The surface this nanobody covers is a mostly helical face of a restriction endonuclease from Halobacteriales, possibly a single domain of the enzyme. Two helical stretches lie side by side there, presenting aliphatic and aromatic side chains bordered by charged ones. Every structure and binding outcome described here is computed, not measured.

Target sequence: MDVVGHADEHFVAVELEWRRADPVNNTAKLLYYVDEGELDDYDRISVFQVFTGYYDLASGGISSKREIAEFVGDVAADSFSQVSFSPVTFGLEPPKRGGEWPEEWEAVAEETVEKIVRRV

Starting nanobody sequence: EVQLVESGGGLVQAGGSLRLSCVASGITSSLRLAAWYRQPPGNERDWVATIVLDSTKYADSVKGRFTVSRDNAKNTLYLQMNSLEPEDTATYYCWDLLRDIWGQGTLVTVSS

The two are predicted to dock like this:
């Protein structure tokens, strides 16, 4: 998990899915920990999985890896009443190695953080 | 050491059925977080189906024809493939979502 916080028995995890070949693994590990009771002490568990434009299809839609990650999250939320799972779109594609971020990246990042904070 | 081994592929006529197996070795837990992918000749791997705990999800192209099941005692995941079409010809791979491990694949050829 990339960012973890808690307060008032509320566990919050934010996972950044940059250019991973396998974003599903992080969500699968979270479900495994919840199923094992590792987070039973929390009243609320909120998971935000932030996907960049890397996972957007040119044809209009999302990659199968993102779809499967969302399915794992949906099952977690359905199986454990204290769990919520929210996919969040980061509206830019990350640059390739050695490349520069688009000029508007700070504005997009601020918007993304605001979406997450509003839902906490 | 964890390994996934697929089996059950072969040549089958269109309209026929096959059952693929994926046996996990070197682990003590069942394949509760797993998926099937396939790679048609000359193409990329395509998602087929996923099982998460007891919930399943299928690609639209196989929905209603393919069924995933699991035998926890044998640590084995199954893909039952019915009403096979030539477009189902591919190497089929099992994927452990938790450990990020793939099997070697098993070839399915569907002749018209």
């Amino acid at each position: 998990m990339d960012v973890v916080g808690h307060a008032d028995e509320h566990f919050v995890a934010v996972e950044l899915e940059w250019r991973r070949a396998d974003p599903v693994n992080n969500t699968a590990k979270l479900l495994y920990y919840v199923d094992e009771g590792e987070l039973d002490d929390y009243d609320r568990i909120s998971v935000f999985q932030v996907f960049t434009g890397y996972y957007d299809l040119a044809s209009g839609g999302i990659s199968s890896k993102r779809e499967i990650a969302e399915f794992v999250g949906d099952v977690a939320a359905d199986s454990f009443s204290q769990v919520s799972f929210s996919p969040v779109t980061f509206g830019l594609e990350p640059p390739k190695r050695g490349g520069e971020w688009p000029e508007e990246w700070e504005a997009v990042a601020e918007e993304t953080v605001e979406k997450i904070v509003r839902r906490v | 050491e964890v390994q996934l081994v697929e089996s059950g592929g072969g040549l089958v006529q269109a309209g026929g059925s096959l059952r693929l197996s994926c046996v996990a070795s070197g682990i003590t837990s069942s394949l509760r977080l797993a998926a099937w992918y396939r790679q048609p000749p000359g193409n990329e791997r395509d998602w087929v189906a996923t099982i998460v705990l007891d919930s399943t999800k299928y690609a639209d192209s196989v929905k209603g024809r393919f069924t995933v099941s699991r035998d926890n005692a044998k640590n084995t995941l199954y893909l039952q493939m019915n009403s096979l079409e030539p477009e189902d010809t591919a190497t089929y791979y099992c994927w452990d979502l938790l450990r990020d491990i793939w099997g070697q694949g098993t070839l399915v050829t569907v002749s018209s």

Numbering is sequential along each chain, not by an antibody scheme. The binder's CDR1 and CDR3 loops mainly meet the target from Asp22 to Asp35, while CDR2 and the framework mainly meet it from Ile68 to Val75. Each variant is built on and compared with the reference, the best design so far, and replacements always refer to the binder.

The first variant combines Leu53Phe and Lys57Pro in CDR2 with Leu98Ile in CDR3. Leu53 rests on the target's Leu31 and Val75, and Lys57 on its Phe71; Leu98 touches target Lys29 and Tyr32 and hydrogen-bonds through its backbone to Asn25. With these replacements, the binder is predicted to bind much less avidly. No reliable pose emerges, so there are no new contacts to read and no single replacement to blame.

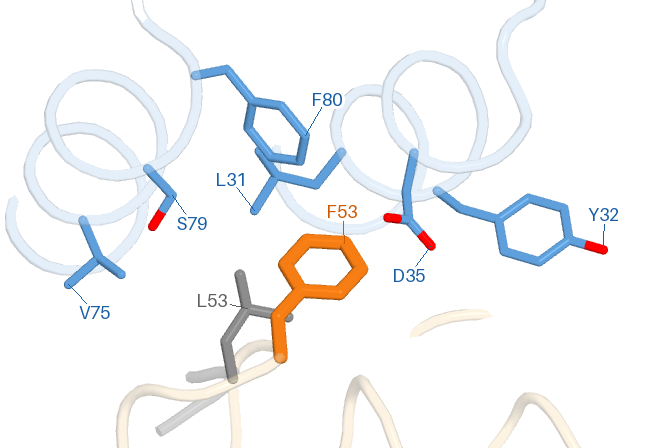
Leu53Phe near target Leu31 and Val75, with the old side chain gray, the new one orange and target residues blue. Each close-up shows one of several predicted models, with close polar atoms joined by dashes; the text counts only contacts that most of the models share.

Next come Val52Ile, Ser55Gly and Leu98Ser. In CDR2, Val52 nestles against target Phe71, Val72 and Val75, and Ser55 touches Phe71; Leu98 lies by target Asn25, Lys29 and Tyr32. The predicted verdict is sharply reduced binding. The model cannot place the binder with confidence. Crowding at 52 or lost nonpolar surface at 98 could contribute, but the effects are inseparable.

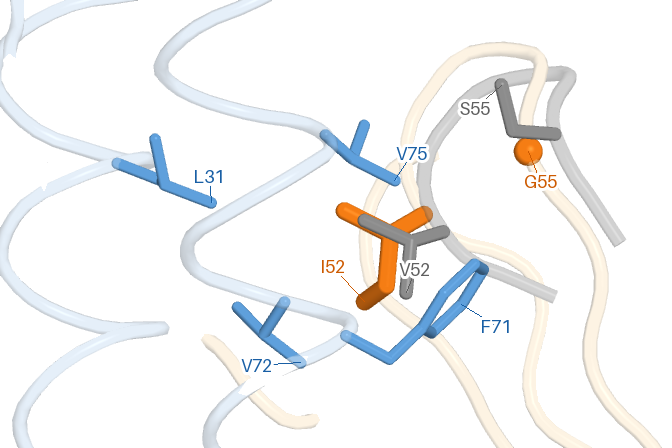
Val52Ile and Ser55Gly with target Leu31, Phe71, Val72 and Val75.

Thr56Asn alters a CDR2 residue that only grazes target Phe71. Predicted binding remains comparable. Asparagine grazes the same ring, and framework Trp47 gains contact with target Ser64. Position 56 probably contributes too little for this polar exchange to matter.

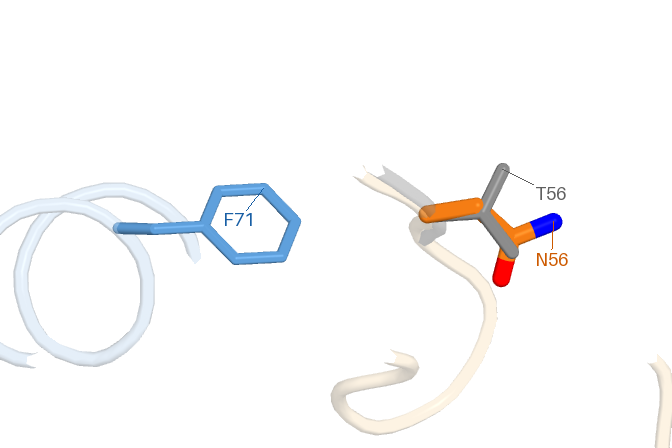
Thr56Asn beside target Phe71.

Leu33Pro, Lys57Arg and Leu97Ala span all three loops. Leu33 touches target Ala28, and Lys57 target Phe71; Leu97 covers target Val24 and makes a backbone hydrogen bond to Asn25. The binder is expected to bind much as before. Pro33 reaches target Ala28 and Val72, Arg57 stays on Phe71, and Ala97 keeps the hydrogen bond but leaves Val24. Framework Tyr37 loses target Ile68. Gains and losses may cancel, and the starting design remains the reference.

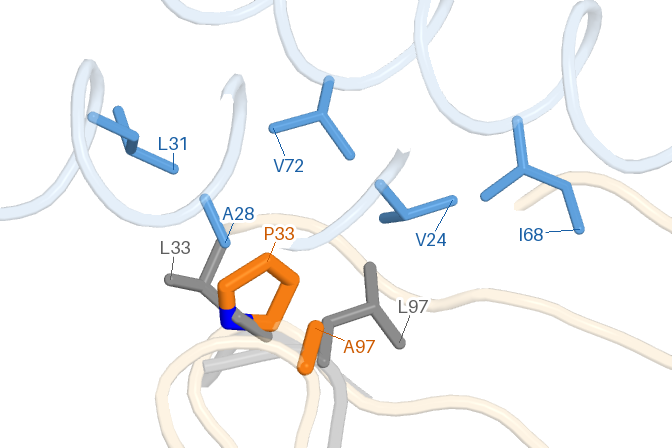
Leu97Ala and Leu33Pro with target Val24, Ala28 and Val72.

Ser55Tyr puts a large ring in place of a small side chain touching target Phe71. The computed verdict is essentially unchanged binding. Tyrosine lies on target Phe71 and Val75 and hydrogen-bonds to Asp78. Polar bonds at an interface's edge compete with water, which may explain why the extra reach earns nothing.

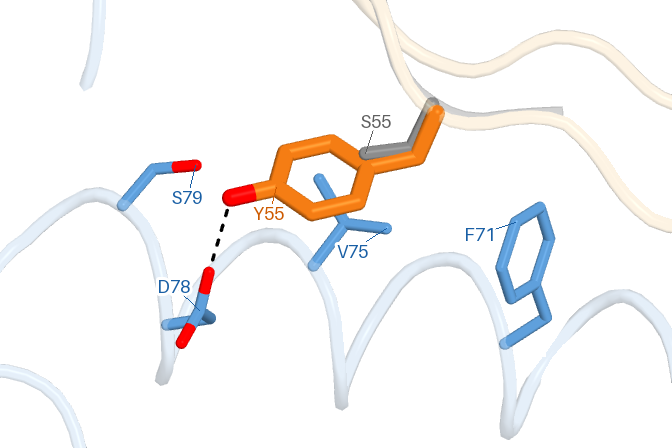
Ser55Tyr with target Phe71, Val75 and Asp78.

Leu98Val shortens the CDR3 side chain that touches target Lys29 and Tyr32 while its backbone bonds to Asn25. Predicted binding improves, and this variant becomes the reference. Valine keeps the hydrogen bond and Tyr32 but trades Lys29 for Ala28. Binder Leu33 gains target Leu31 and binder Lys57 gains Glu67, though binder Tyr37 loses Ile68. A compact side chain plausibly lets the loop settle closer to the helix, where alanine leaves room.

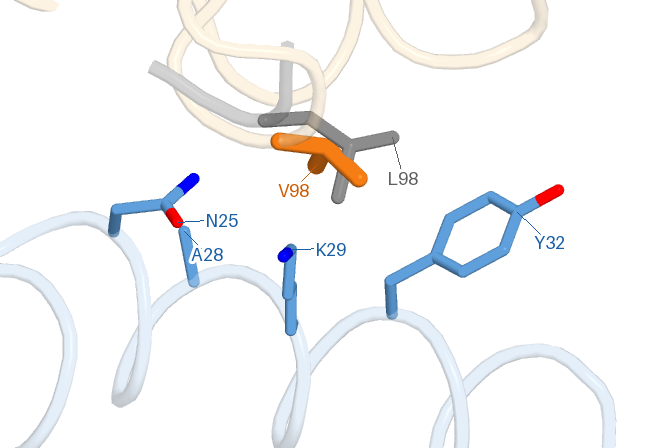
Leu98Val with target Asn25, Ala28, Lys29 and Tyr32.

Val98Pro changes that same residue, now on target Ala28 and Tyr32 and bonded to Asn25. The binder is predicted to bind about as avidly as the reference. Proline preserves the packing but, lacking an amide hydrogen, gives up the backbone bond. Binder Arg99 gains a hydrogen bond to target Tyr32, and binder Asp100 no longer sits near the like-charged Asp22. These shifts may compensate, or compact packing may simply matter more than the bond. Val98 stays.

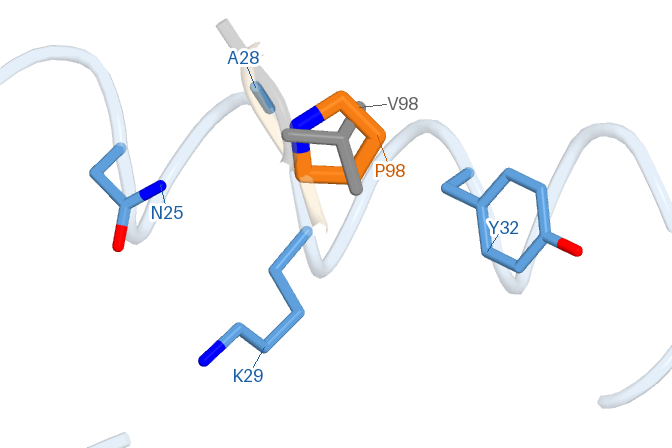
Val98Pro with target Asn25, Ala28 and Tyr32.

Leu33Ile, Leu53Pro and Ser55Val arrive together. In the reference, Leu33 touches target Ala28 and Leu31, Leu53 touches Leu31 and Val75, and Ser55 touches Phe71 and Val75. The predicted verdict is improved binding, and all three are carried forward. Ile33 adds target Tyr32, Pro53 only brushes Leu31, and Val55 rests on Phe71. Binder Arg32 gains a salt bridge to target Glu36, binder Val52 reaches Leu31, and binder Trp95 reaches Asn25. The binder's Lys57 contact with target Glu67 and Val98 bond to Asn25 disappear, as does the proximity of binder Asp100 to target Asp22. The binder seems to reseat slightly, with no one replacement clearly responsible.

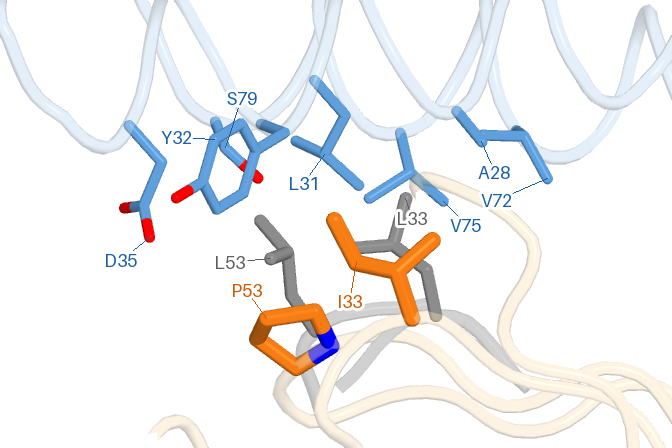
Leu33Ile and Leu53Pro with target Ala28, Leu31, Tyr32 and Val75.

Thr50Pro changes a residue at the base of CDR2 that touches target Phe71. Modelled binding improves, making this the new reference. Proline packs against both target Ile68 and Phe71. In the framework, Tyr37 regains target Ile68, Asp46 hydrogen-bonds to target Ser64, and Trp47 bonds to that serine's backbone. Binder Arg32 loses target Glu36, and binder Val52 loses Leu31. A wholly nonpolar side chain probably suits this greasy patch better than threonine, whose hydroxyl is costly to bury.

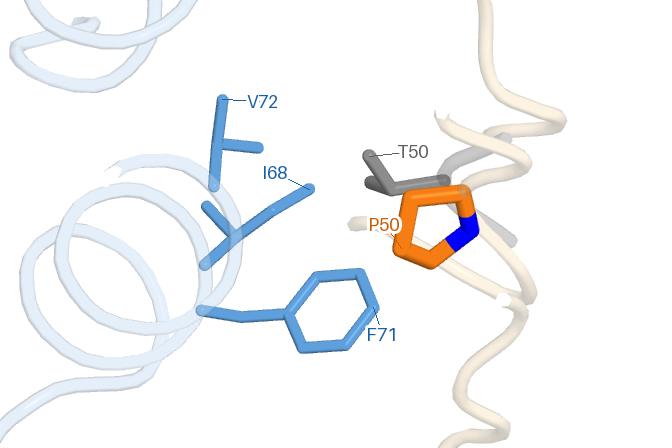
Thr50Pro with target Ile68, Phe71 and Val72.

The next variant carries Arg32Tyr, Pro50Gly and Trp95Tyr. Arg32 forms a salt bridge with target Asp35, Pro50 covers target Ile68 and Phe71, and Trp95 spreads across target Asp22, Val24 and Asn25. The binder is predicted to bind less avidly. Its new Tyr32 touches the target's Tyr32 and hydrogen-bonds to Asp35, but Gly50 makes no lasting contact and Tyr95 only skims the tryptophan's partners. Among other shifts, framework contacts with target Ile68 and Ser64 are lost, while binder Asp100 pairs with target Arg20. Thinner packing at two sites is a likely cause, though the lost bridge to Asp35 may contribute.

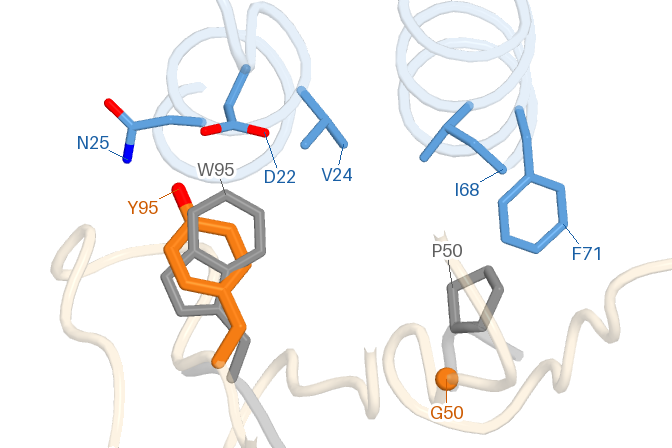
Trp95Tyr and Pro50Gly with target Asp22, Val24, Asn25, Ile68 and Phe71.

Pro50Asn, Val52Ile and Thr56Asn all fall in CDR2. Pro50 lies on target Ile68 and Phe71, Val52 on Phe71, Val72 and Val75, and Thr56 just brushes Phe71. The computed verdict is greatly reduced binding. No dependable pose is found. Since Thr56Asn alone is predicted to be neutral in the starting design, suspicion falls on a polar amide at 50, extra bulk at 52, or both.

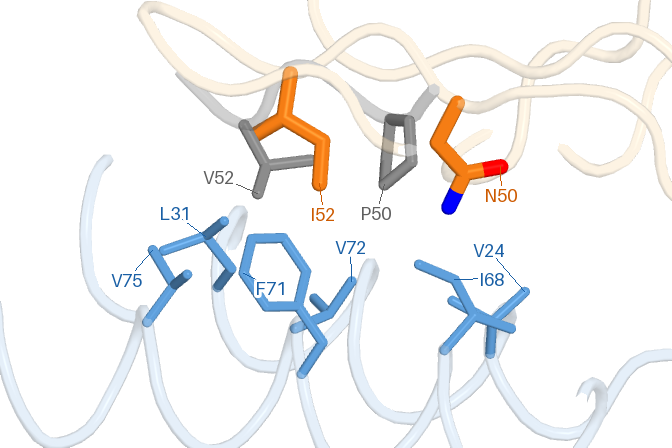
Val52Ile and Pro50Asn with target Ile68, Phe71, Val72 and Val75.

Val55Ser and Val98Leu restore starting residues, accompanied by Asp100Gly. In this reference Val55 touches target Phe71 and Val75, Val98 touches Ala28 and Tyr32, and Asp100 grazes Asn25. Predicted binding deteriorates markedly. Ser55 retains only target Val75, Leu98 returns from Ala28 to Lys29 and bonds to Asn25, and Gly100 still grazes Asn25. Binder Val52 loses target Phe71, and binder Lys57 loses its packing and salt bridge with Glu67, both present in this reference. Undoing the favorable Val98 probably contributes, though glycine may also loosen CDR3.

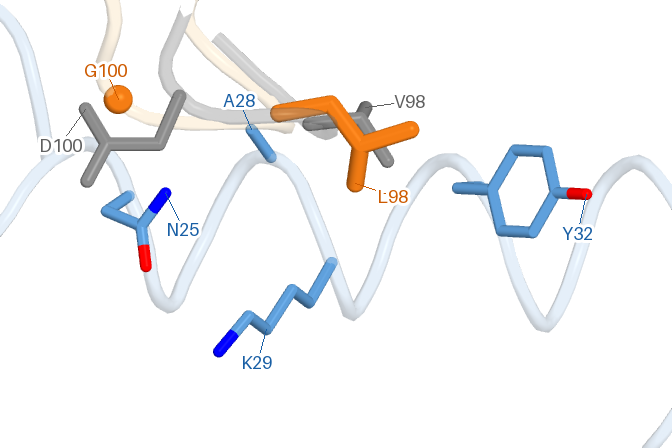
Val98Leu and Asp100Gly with target Asn25, Ala28, Lys29 and Tyr32.

Pro50Val exchanges the ring lying on target Ile68 and Phe71 for a branched side chain. The binder is expected to bind much as before. Valine keeps both partners, binder Val52 gains target Leu31, and binder Asp100 gains Asn25. The framework loses its hydrogen bonds to target Ser64 and the Tyr37 contact with Ile68. This suggests that nonpolar packing at 50 matters more than those contacts or proline's rigidity. Pro50 is retained.

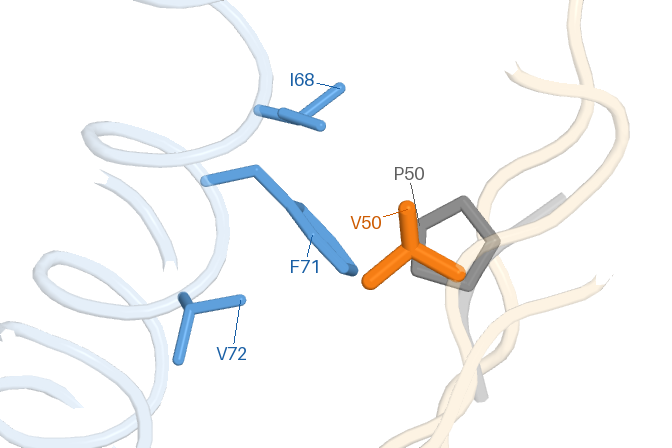
Pro50Val with target Ile68, Phe71 and Val72.

Ile33Leu reverts the CDR1 residue touching target Ala28, Leu31 and Tyr32. The predicted verdict is about the same binding. Leucine reaches all three, and binder Val98 recovers its backbone bond to target Asn25. Either isomer seems to cover this nonpolar patch adequately.

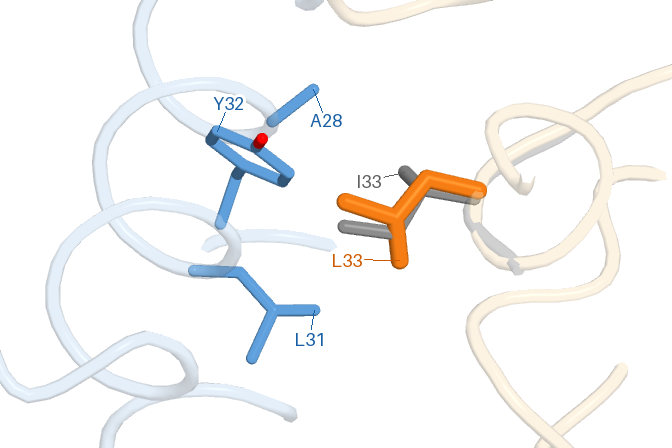
Ile33Leu with target Ala28, Leu31 and Tyr32.

Val55Lys introduces a charge where valine touches target Phe71 and Val75. Computed binding remains comparable. Lysine's carbon chain keeps both contacts, and its tip forms a salt bridge with target Asp78. Binder Val52 trades target Val72 for Leu31. As with tyrosine here, reaching Asp78 brings no clear benefit, perhaps because water already satisfies that charge.

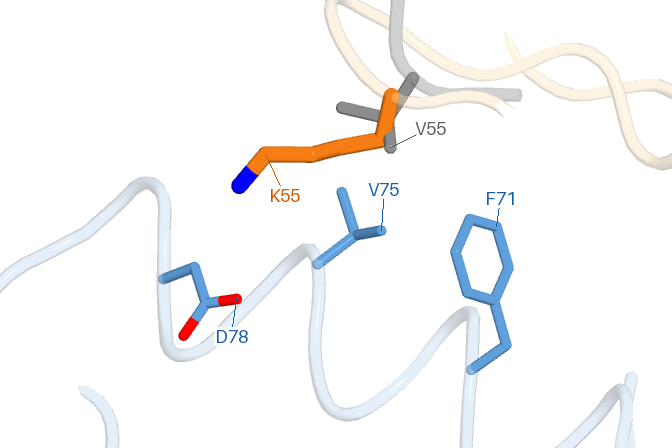
Val55Lys with target Phe71, Val75 and Asp78.

Ser30Gly, Pro50Thr and Val98Ile are tested together. Ser30 in CDR1 has no stable target contact, Pro50 touches target Ile68 and Phe71, and Val98 touches Ala28 and Tyr32. The binder is predicted to bind far less avidly. Gly30 still has no steady partner, Ile98 keeps valine's partners, and Thr50 holds only target Phe71. The framework loses its Ser64 bonds and the Tyr37 contact with Ile68, while binder Val52 gains target Leu31. Reversing Thr50Pro likely hurts, but the contacts do not fully explain so large a drop.

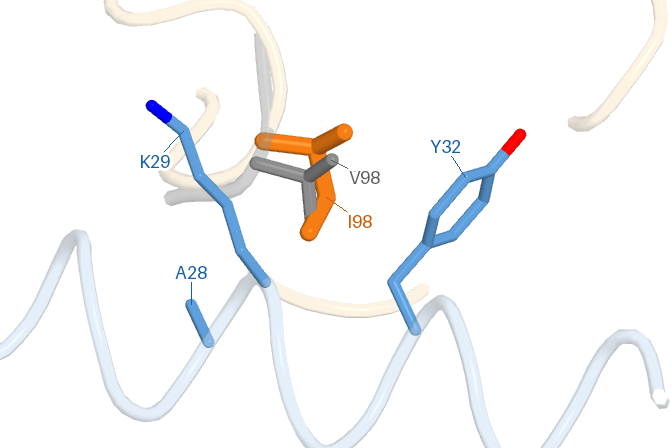
Val98Ile with target Ala28, Lys29 and Tyr32.

Pro53Leu restores the starting residue where proline hardly reaches target Leu31. The modelled verdict is essentially unchanged binding. Leucine packs on target Leu31 and Val75 again, but the added contact may be offset by a less rigid loop. The reference keeps Pro53.

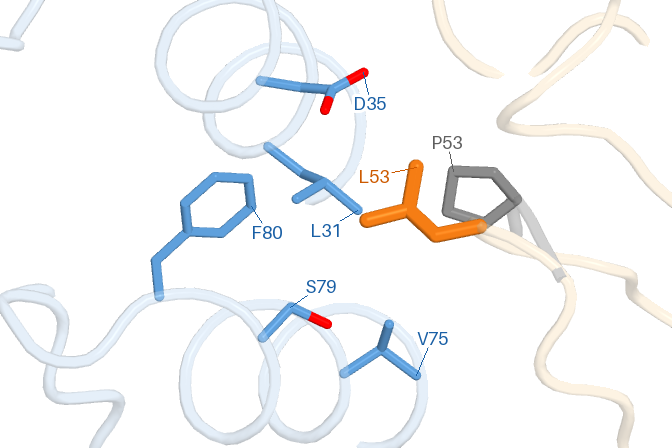
Pro53Leu with target Leu31, Asp35 and Val75.

Val55Ser now appears alone, replacing the valine on target Phe71 and Val75. Predicted binding remains comparable. Serine keeps Phe71, and binder Val52 exchanges target Val72 for Leu31. Position 55 looks permissive, which points to Val98Leu, Asp100Gly or the combination as the source of the earlier loss involving this serine.

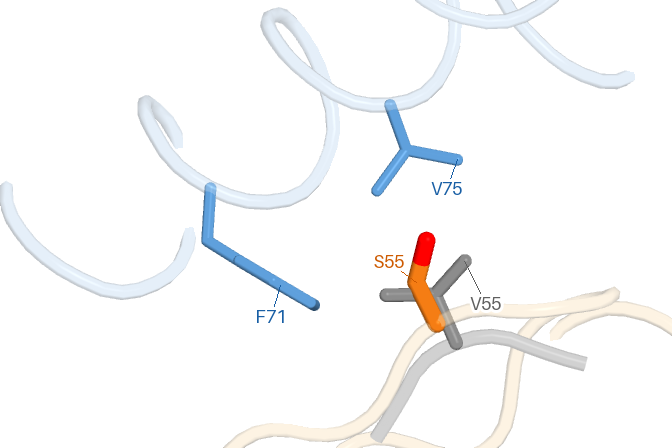
Val55Ser with target Phe71 and Val75.

Another variant joins Ile33Pro, Pro50Thr and Val52Ala. Ile33 covers target Ala28, Leu31 and Tyr32, Pro50 covers Ile68 and Phe71, and Val52 covers Phe71, Val72 and Val75. The binder is expected to bind much less avidly. The prediction yields no trustworthy pose. Proline at 33 is tolerated in an earlier combination, so weaker packing at 50 and 52 is the likelier explanation, though it is not isolated.

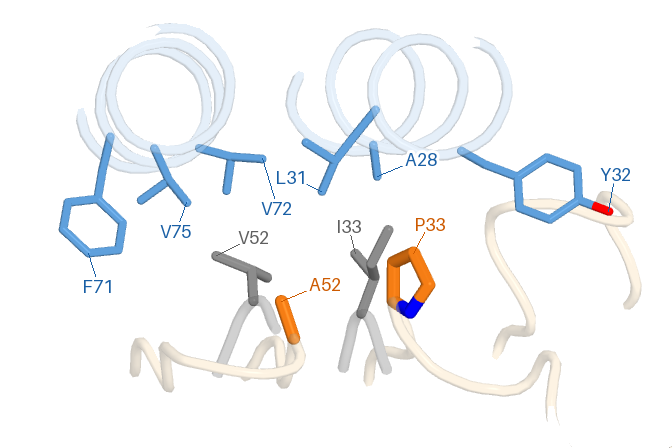
Ile33Pro and Val52Ala with target Ala28, Leu31, Tyr32, Phe71, Val72 and Val75.

The best design overall is the reference established by Thr50Pro, which also carries Leu33Ile, Leu53Pro, Ser55Val and Leu98Val. Its interface is confidently modelled, and it is predicted to bind far better than the starting nanobody.

Final nanobody sequence: EVQLVESGGGLVQAGGSLRLSCVASGITSSLRIAAWYRQPPGNERDWVAPIVPDVTKYADSVKGRFTVSRDNAKNTLYLQMNSLEPEDTATYYCWDLVRDIWGQGTLVTVSS

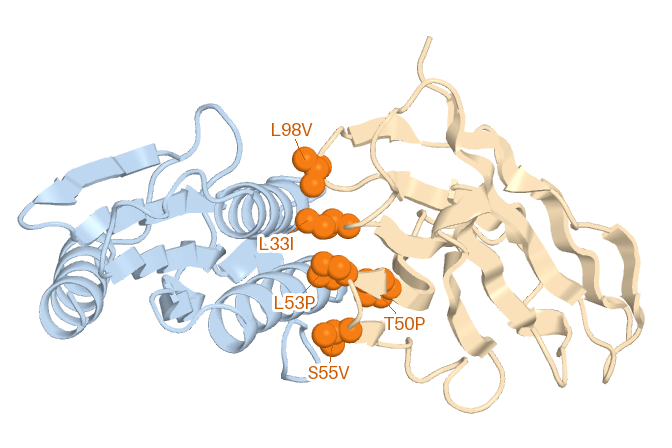
The whole final complex, with the target pale blue, the binder pale orange and side chains that differ from the start as orange spheres.

For this target, the predictions favor compact nonpolar side chains against both helices. The clearest evidence is for proline or valine at binder position 50, on target Ile68 and Phe71, and at position 98, on target Ala28 and Tyr32. Isoleucine or leucine at binder position 33 covers target Ala28, Leu31 and Tyr32. Binder Val52, on target Phe71, Val72 and Val75, seems worth keeping: every variant altering it loses its pose, although each carries other replacements. The case for keeping binder Trp95 over target Val24, and binder Arg32 paired with Asp35, also rests on combined changes. Binder Lys57 and Glu44 add salt bridges to target Glu67 and Lys65 respectively, of uncertain individual value.

Binder positions 53, 55 and 56 accept the single replacements tried, and reaching for target Asp78 earns no predicted gain. The predictions discourage glycine or polar residues at 50, resizing Val52, and side chains longer than valine at 98. They appear to reward a close fit on the nonpolar core more than extra contacts around its rim.